Designing an antibody Fv against an ABM domain-containing protein

Target sequence: MAVVMTFVWPEITPELYDTARKRVRWEDESPDGCVLHAAWFTADGLNVLDIWESEEHFARFIAGRIEPVLKGELGVKSDPQPEFFPLHRRFVAPGVSGAA

Starting Fv, with heavy (H:) and light (L:) chains each numbered sequentially: VH: DVQLQESGPSLVKPSQTLSLTCSVTGDSISRGLWSWIRKFPGNRLEYMGYVLYKGWTFYNPSLKSRISITRDTSKNQYYLDLNSVTTEDTATYYCANLNKGYWGQGTLVTVSA VL: DIVLTQSPATLSVTPGNSVSLSCRASQSVLDQLHWYQQKSHESPRLLIKAASERASGIPSRFSGSGSGTDFTLSINSVETEDFGMYFCQQSYDFPWTFGGGTKLEIK

The predicted pose of the binder on its target:
């Protein structure tokens, strides 16, 4: 069952996010089970809204690809606190394509 | 200053459960990814599995349902249970946080009748 | 599983000379390939992360290169403390796997 996932991550700045994106390359080498990723910044830090085929797909992506970069290379200390909800419906407007 | 220390029996009989403890000081196991790795005679290394923040676990399919990794964050310890061992499970067992470069000293476990 | 093949199995070298160790992956691991040193009776030590980045405290005589499937660890002017086992490890796909190792020994 696909899931909606969200978190807020105070430690992650726009620069750190962009560095991680380039290092992990999740847009070029899409992780198994990733359906949608949206990220924005507020005063509280990085905000993420994802859709995944399952929570396990997200956990494996974090362990295999994100943790080595964020913790191993970039010195990030904290973890996000993701919450997961069942996906009720997904709609993407016609003409919308991948990374922007 | 981070230290990881494996503890548990050095000799286990076939068909029993191998149980090991990793005690961590200088960092919190409630954060990041904490692993068990073993080295067989002949220098072959095998990644056994992990426990990640939020309590997620991964187990190497080669170990199927024989492996369990758990943790007690109040003691800052995490654990390995490997069921139904055979002599082929004789190895040096390490706890590790590979992303931060932390390794325990390793503990040799011999499985012998 | 992603298989990492290291060559040669044993490399004999006179201190002061330079060497290269090879690791080949059965499929692309991008740059998610790491190098470890393990001396007798010690735990592995991280040398190179992400194919080319030296870990903290690692001497500049160690360097890594490669991406995709073919990776090289180079040691310029080998010192006597460098003898031991060298392993590559991929973190691209679970289960994470290690190469079979290269033993670096004195000639």
């Amino acid at each position: 069952m696909a899931v909606v996932m969200t978190f807020v991550w105070p430690e992650i700045t726009p620069e750190l996010y962009d560095t991680a994106r380039k290092r992990v390359r999740w847009e070029d080498e899409s992780p198994d089970g990733c359906v949608l990723h949206a990220a924005w910044f507020t005063a509280d830090g990085l905000n993420v809204l994802d859709i995944w085929e399952s929570e396990e797909h997200f956990a494996r992506f974090i362990a295999g690809r994100i943790e080595p970069v964020l913790k191993g290379e970039l010195g990030v200390k904290s973890d996000p606190q993701p919450e997961f909800f069942p996906l009720h419906r997904r709609f993407v407007a016609p003409g919308v394509s991948g990374a922007a | 200053d981070v230290q990881l220390q494996e503890s548990g029996p050095s000799l286990v009989k076939p068909s029993q459960t191998l149980s090991l403890t990793c005690s961590v000081t200088g960092d919190s196991i409630s954060r990041g990814l904490w692993s068990w790795i073993r080295k067989f005679p002949g220098n072959r290394l095998e990644y056994m599995g992990y426990v990640l923040y939020k309590g997620w676990t991964f187990y190497n399919p080669s170990l199927k349902s024989r492996i369990s990794i758990t943790r007690d964050t109040s003691k800052n310890q995490y654990y390995l249970d490997l069921n139904s061992v055979t002599t082929e499970d004789t190895a040096t067992y390490y706890c590790a946080n590979l992303n931060k470069g932390y390794w325990g000293q390793g503990t040799l476990v011999t499985v012998s009748a | 599983d992603i298989v990492l093949t290291q060559s040669p199995a044993t490399l004999s070298v006179t201190p002061g000379n330079s060497v290269s160790l090879s690791c080949r992956a059965s499929q692309s691991v991008l740059d998610q390939l790491h190098w470890y040193q393990q001396k007798s009776h010690e735990s592995p030590r991280l040398l190179i992360k992400a194919a080319s980045e030296r870990a903290s405290g690692i001497p500049s005589r160690f360097s890594g290169s490669g991406s995709g499937t073919d990776f090289t660890l180079s040691i310029n002017s080998v010192e006597t403390e460098d003898f031991g086992m060298y392993f590559c490890q991929q973190s691209y796909d679970f289960p994470w796997t290690f190469g079979g190792g290269t033993k670096l020994e004195i000639k």

Every structure here, and every gain, loss or tie in binding, is a computed estimate rather than a measurement.

Step 1. Q: Are H:Gly32Asn, H:Tyr53Val and L:Leu30Tyr predicted to weaken or strengthen binding relative to the template, the best design so far? A: They weaken it greatly, leaving no reliable docking. In the template, H:Gly32 in CDR-H1 hydrogen-bonds through its backbone to target Asp79, H:Tyr53 in CDR-H2 lies against Ile62, Asp79 and Pro80, and L:Leu30 meets Glu29 (unprefixed residues are the target's). Valine may be too short to cover the tyrosine's patch, though any of the replacements could be responsible.

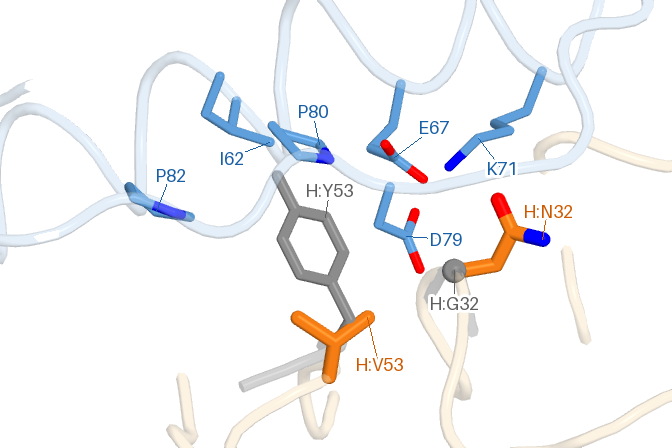
H:Tyr53Val and H:Gly32Asn are overlaid on the template's pose near Ile62, Asp79 and Pro80, with old side chains gray, new ones orange and target residues blue. The close-ups each come from a single predicted structure, whose polar contacts are dashed; the description keeps to bonds found in a majority of the models.

Step 2. Q: What's the verdict on H:Trp56Phe with L:Leu30Arg? A: Unfavourable, with far weaker predicted binding and no dependable pose. H:Trp56 in CDR-H2 hydrogen-bonds to Glu55 and spreads over target Phe58, Ala59, Pro82 and Phe84. Phenylalanine is smaller and cannot donate that bond, which may matter in this pose. Arginine might seem suited to Glu29, but the pair fares badly regardless.

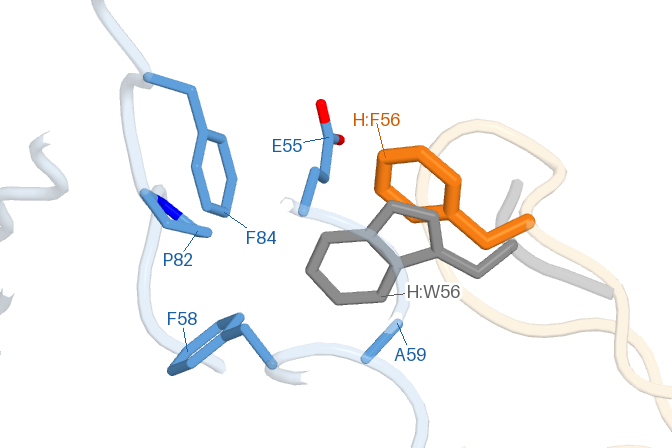
H:Trp56Phe is overlaid on the template's pose beside target Glu55, Phe58 and Phe84.

Step 3. Q: True or false: a variant with L:Leu30Asp and L:Gln32Tyr, both in CDR-L1, is expected to outperform the template. A: False, it underperforms badly, and its placement is uncertain. Aspartate would put a negative charge where leucine meets the acidic Glu29, inviting repulsion. L:Gln32 only grazes Gly64 and Arg65, so its contacts say little about the tyrosine.

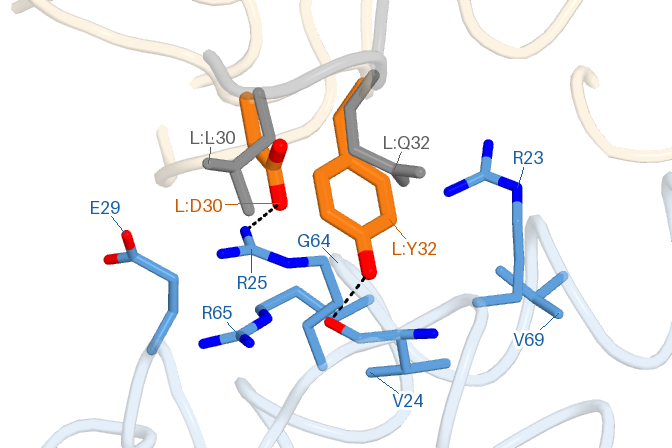
L:Gln32Tyr and L:Leu30Asp are shown with Glu29, Gly64 and Arg65.

Step 4. Q: Are H:Leu33Lys, L:Ala50Pro and L:Tyr92Gln likely to harm binding? A: Yes, the predicted harm is severe, and no convincing complex forms. H:Leu33 rests on Ala63, whose methyl group offers nothing to a lysine's charge. L:Ala50 skims Arg23 and Glu73, and L:Tyr92 skims Glu29. These contacts are faint, but proline could also distort CDR-L2.

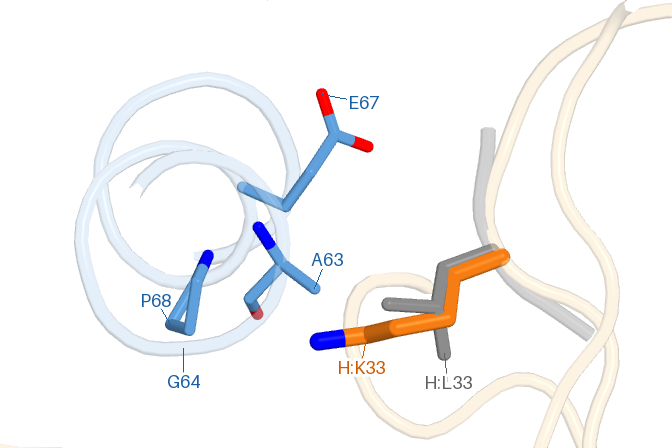
H:Leu33Lys is overlaid on the template's pose near Ala63 and Glu67.

Step 5. Q: Is a variant with H:Leu52Gly and H:Asn99Gln predicted to bind better, worse or the same as the template? A: Much worse, with its position unresolved. H:Leu52 nestles against Ile62, Ala63 and Glu67, so glycine would remove a nonpolar contact surface and might loosen CDR-H2. In CDR-H3, glutamine lengthens the amide that meets Glu67 and Pro68, to unknown effect.

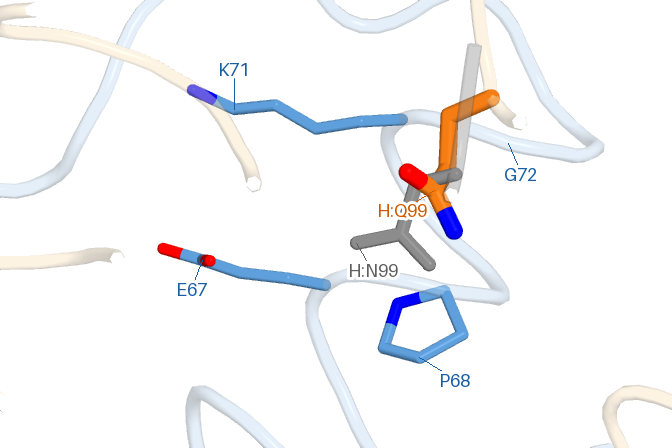
H:Asn99Gln is shown with Glu67, Pro68 and Lys71.

Step 6. Q: Do H:Tyr53Leu and L:Ser91Ala weaken or strengthen modelled binding? A: They weaken it sharply, and the docking becomes unreliable. L:Ser91 in CDR-L3 merely brushes Gly64, so suspicion falls on H:Tyr53. Leucine, like valine earlier, is hydrophobic but lacks the flat ring and hydroxyl that tyrosine brings to the Ile62, Asp79 and Pro80 patch.

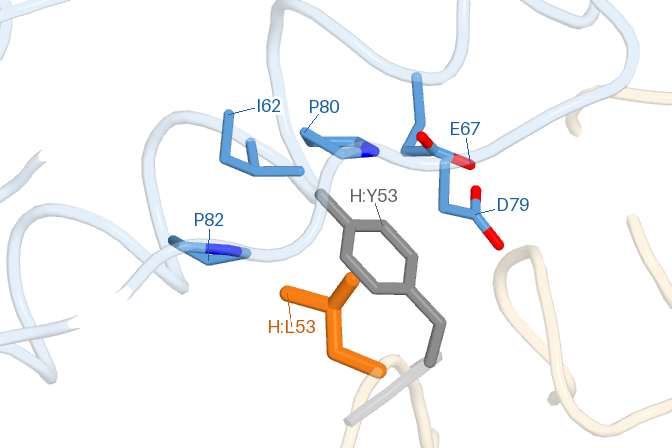
H:Tyr53Leu is overlaid on the template's pose near Ile62, Asp79 and Pro80.

Step 7. Q: How do H:Leu33Phe, H:Tyr53Arg and L:Tyr92Pro fare? A: Unfavourably: predicted binding falls steeply, with no trustworthy pose. Arginine could in principle pair with Asp79, but it sacrifices the tyrosine ring. Phenylalanine may crowd Ala63, and proline may bend CDR-L3 near Glu29. Their effects cannot be separated.

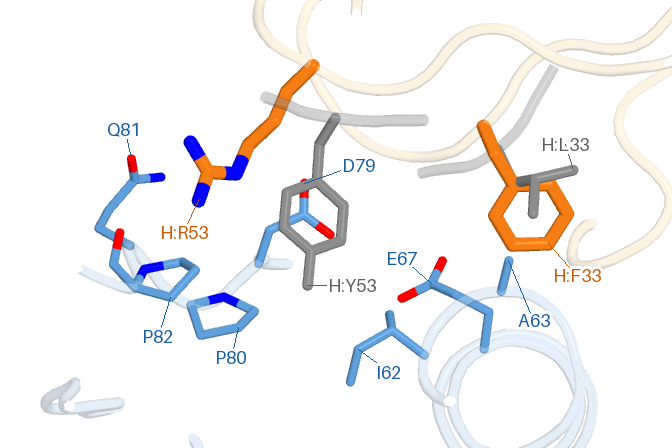
H:Tyr53Arg and H:Leu33Phe are overlaid on the template's pose near Ile62, Ala63 and Asp79.

Step 8. Q: True or false: H:Arg31Gln, H:Asn99Ile and L:Ser91Ala together should outperform the template. A: True, predicted binding improves, and this becomes the template. H:Ile99 keeps the contacts with Glu67 and Pro68 and extends to Lys71, plausibly because a nonpolar side chain suits proline's ring and lysine's hydrocarbon stem. H:Gln31 stays marginal at Lys77 and Asp79, as does L:Ala91 at Gly64. H:Tyr53 gains a hydrogen bond to the Pro80 backbone. Since L:Ser91Ala is tolerated here, H:Tyr53Leu looks the likelier cause in step 6.

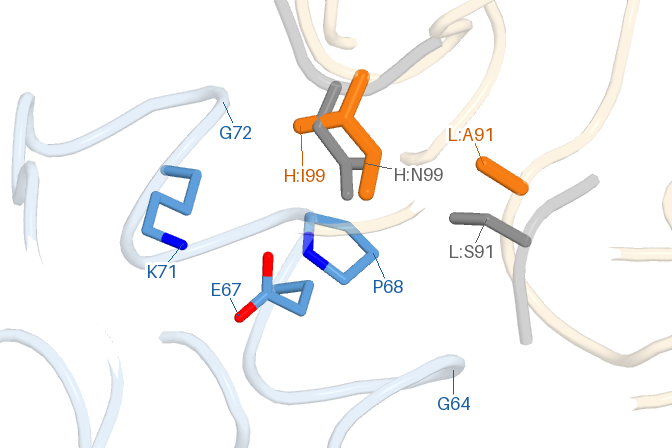
H:Asn99Ile and L:Ser91Ala are shown with Gly64, Glu67, Pro68 and Lys71.

Step 9. Q: Are H:Gly32Trp, H:Tyr50Gln and H:Tyr53Glu likely to be harmful? A: Yes, very harmful in the prediction, which finds no settled pose. Glutamate would replace the ring at Ile62 and Pro80 with an acid beside Asp79. Tryptophan adds bulk where glycine's backbone bonds to Asp79, and glutamine offers Ala63 a more polar partner. Each is a plausible liability.

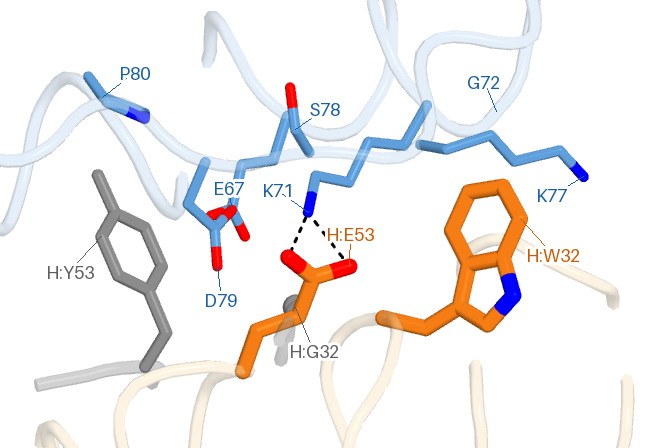
H:Tyr53Glu and H:Gly32Trp are shown with Lys77, Asp79 and Pro80.

Step 10. Q: Is expected binding better, worse or the same with H:Leu52Asn, H:Phe58Tyr and L:Asp31Gln? A: Far worse, and the complex cannot be placed with confidence. Neutral glutamine cannot keep L:Asp31's salt bridge to Arg23, and asparagine is a polar substitute for leucine against Ile62 and Ala63. Tyrosine adds only a hydroxyl to the ring lying on Arg60, with unclear consequences.

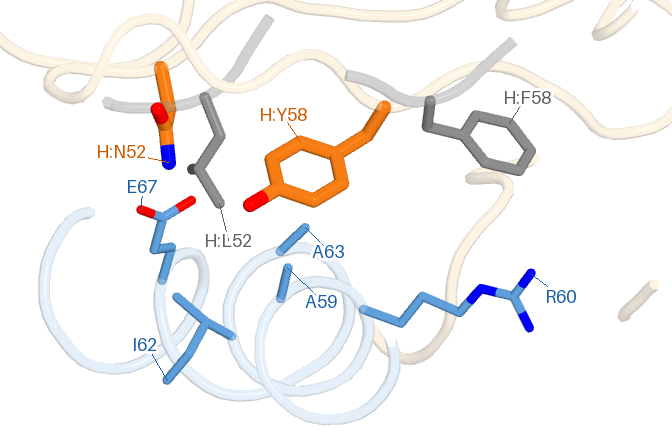
H:Leu52Asn and H:Phe58Tyr are shown with Arg60, Ile62 and Ala63.

Step 11. Q: Would H:Tyr53Asp, H:Trp56Gly and H:Ile99Asn weaken or strengthen binding? A: They are predicted to weaken it drastically, with no credible docking. CDR-H2 gives up the rings covering Ile62 and Pro80 and the surface from Glu55 to Phe84, while H:99 reverts to the asparagine that fell short of Lys71. Too little packing surface probably remains.

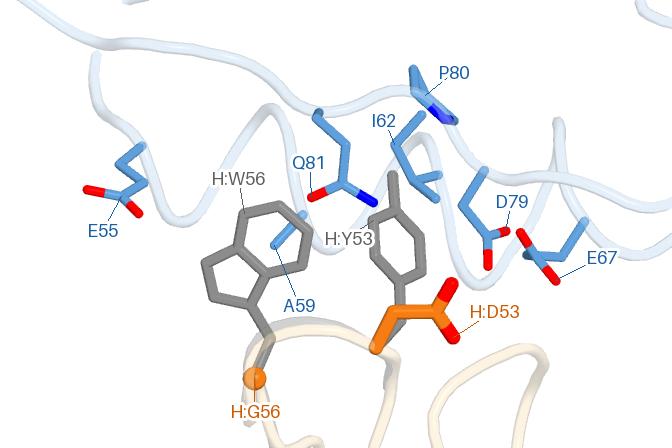
H:Tyr53Asp and H:Trp56Gly are overlaid on the template's pose near Glu55, Ile62 and Asp79.

Step 12. Q: What's the verdict on H:Leu52Ile, H:Phe58Tyr and L:Phe94Tyr? A: Strongly unfavourable for predicted binding, with the pose in doubt. The template's contacts do not readily explain so large a loss from such conservative replacements. Isoleucine's branching may fit poorly at Ile62 and Ala63, or the added hydroxyls may lack room at Arg60 and where L:Phe94 meets Ala63 and Gly64.

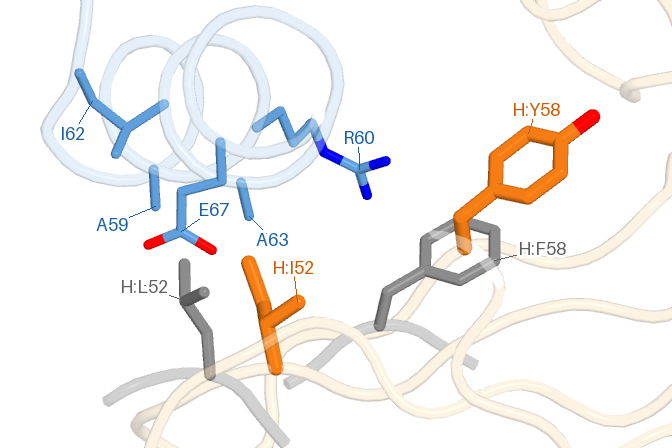
H:Leu52Ile and H:Phe58Tyr are shown with Arg60, Ile62 and Ala63.

Step 13. Q: True or false: a variant with H:Gln31Trp, H:Ile99Phe and L:Ala91Ser would outperform the template. A: True, it is predicted to, and it becomes the template in a shifted pose. Where glutamine hardly made contact, H:Trp31 covers Ile62, Asp79, Pro80 and Pro82. H:Tyr53 moves to target Phe58, Ala59 and Phe84 and hydrogen-bonds to Glu55. H:Phe99 adds Gly72 to its contacts, H:Leu33 reaches Glu67, and the restored L:Ser91 remains peripheral. The new rings' broad faces probably outweigh the loss of H:Gly32's bond to Asp79 and H:Leu52's contacts with Ile62 and Ala63.

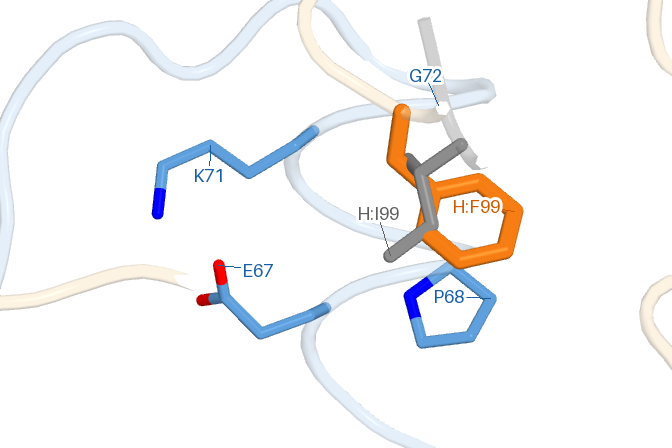
H:Ile99Phe is shown with Glu67, Pro68, Lys71 and Gly72.

Step 14. Q: Are H:Tyr53Leu and L:Tyr92Asn likely to hurt binding? A: Yes, heavily by prediction, leaving the docking undefined. Leucine can neither hydrogen-bond to Glu55 nor offer a ring to target Phe58 and Phe84. L:Tyr92 only brushes Glu29, so H:53 is the more obvious suspect, though every variant lacking L:Tyr92 also fares badly.

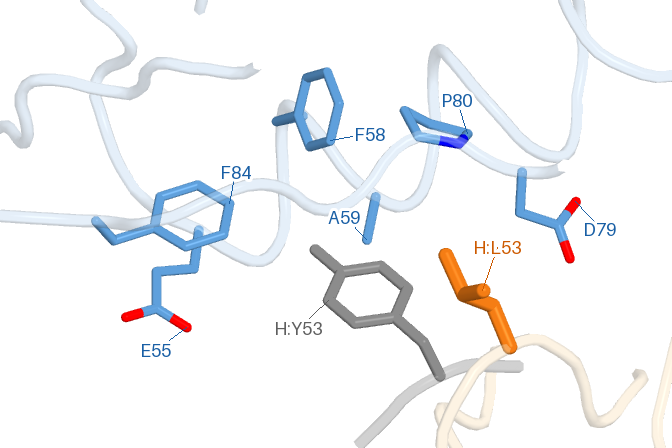
H:Tyr53Leu is shown with target Glu55, Phe58 and Phe84.

Step 15. Q: Is a variant with H:Tyr50Leu and L:Glu53Asp predicted to bind better, worse or the same? A: Better, and both replacements enter the template. H:Leu50 keeps the Ala63 contact with less bulk, perhaps letting its neighbours settle: H:Trp31 gains a hydrogen bond to Glu67, H:Leu52 regains Ile62, and H:Phe58 reaches Ala63. In CDR-L2, L:Glu53 grazes Glu73 while the shorter aspartate makes no lasting contact, which may ease repulsion. Contacts of H:Phe99 with Glu67 and L:His34 with Glu73 disappear. Either replacement could account for the gain.

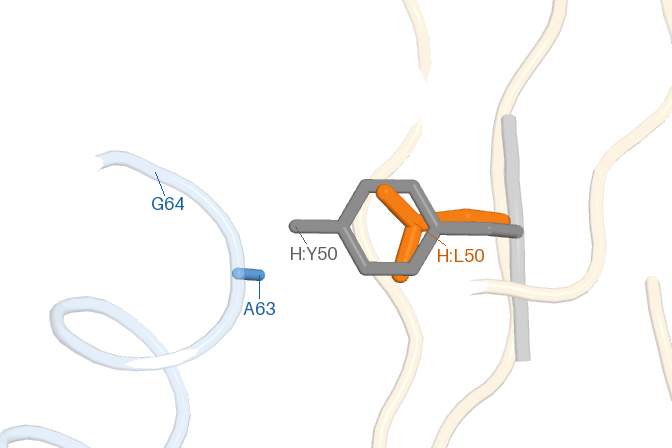
H:Tyr50Leu is shown with Ala63 and Gly64.

Step 16. Q: Do H:Trp56Tyr and L:Gln32Tyr weaken or strengthen predicted binding? A: Neither; it is about steady, and the template stays. H:Tyr56 meets Glu55, Glu56 and Ala59 just as tryptophan does in the shifted pose, so a smaller ring seems sufficient here. L:Tyr32 trades faint contacts with Arg25, Val69 and Glu73 for packing against Arg23 and a hydrogen bond to its backbone. Added contacts need not bring a net gain.

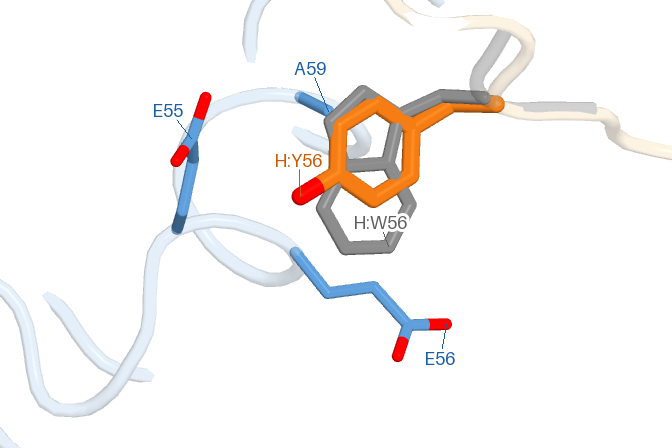
H:Trp56Tyr is shown with Glu55, Glu56 and Ala59.

Step 17. Q: What's the verdict on H:Leu52Asp, H:Phe99His and L:Asp31Asn? A: Unfavourable, with much weaker predicted binding and no reliable pose. Aspartate would put a charge against Ile62, and asparagine removes the charge that pairs with Arg23. Histidine is more polar than H:Phe99, which rests on Pro68 and Gly72 and shares a backbone hydrogen bond with the latter. All could contribute.

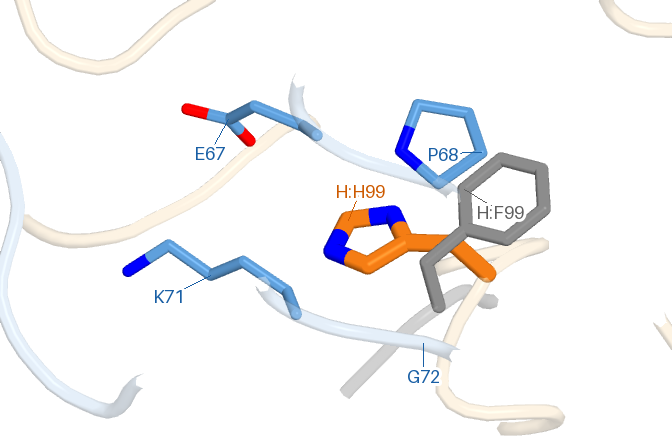
H:Phe99His is shown with Pro68, Lys71 and Gly72.

The best design is the template from step 15, carrying H:Arg31Trp, H:Tyr50Leu, H:Asn99Phe and L:Glu53Asp. It has a confidently modelled interface and is predicted to bind far better than the starting Fv.

Final sequence: VH: DVQLQESGPSLVKPSQTLSLTCSVTGDSISWGLWSWIRKFPGNRLEYMGLVLYKGWTFYNPSLKSRISITRDTSKNQYYLDLNSVTTEDTATYYCANLFKGYWGQGTLVTVSA VL: DIVLTQSPATLSVTPGNSVSLSCRASQSVLDQLHWYQQKSHESPRLLIKAASDRASGIPSRFSGSGSGTDFTLSINSVETEDFGMYFCQQSYDFPWTFGGGTKLEIK

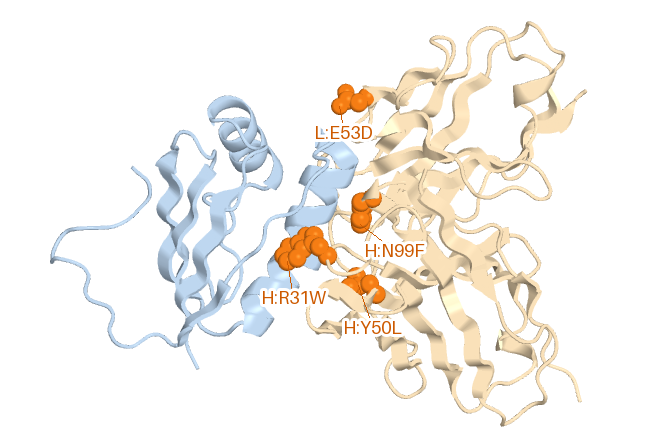
The final complex is shown with the target pale blue, the binder pale orange and side chains that differ from the start as orange spheres.

What does this target want from a binder? The predictions favour broad rings on its exposed nonpolar patches: tryptophan at H:31 over Ile62, Pro80 and Pro82, and phenylalanine at H:99 over Pro68 and Gly72. They favour tyrosine at H:53, with its ring against target Phe58 and Phe84 and a hydrogen bond to Glu55, and either tryptophan or tyrosine at H:56 in the final pose. Around Ile62 and Ala63 they favour leucines at H:33, H:50 and H:52, flanked by H:Phe58 and L:Trp96.

Complementary polar contacts complete the modelled interface. L:Asp31 forms a salt bridge with Arg23, H:Lys54 forms one with Glu55, and the framework residue L:Lys49 bonds to the Glu73 backbone, although the two lysines are never varied.

The predictions argue against replacing H:Tyr53 or H:Leu52, neutralising L:Asp31, putting polar groups against Ile62 and Ala63, and bringing acids close to Glu29, Glu73 or Asp79. Because replacements always come in groups, these preferences are inferences from combinations and are not established for any single residue.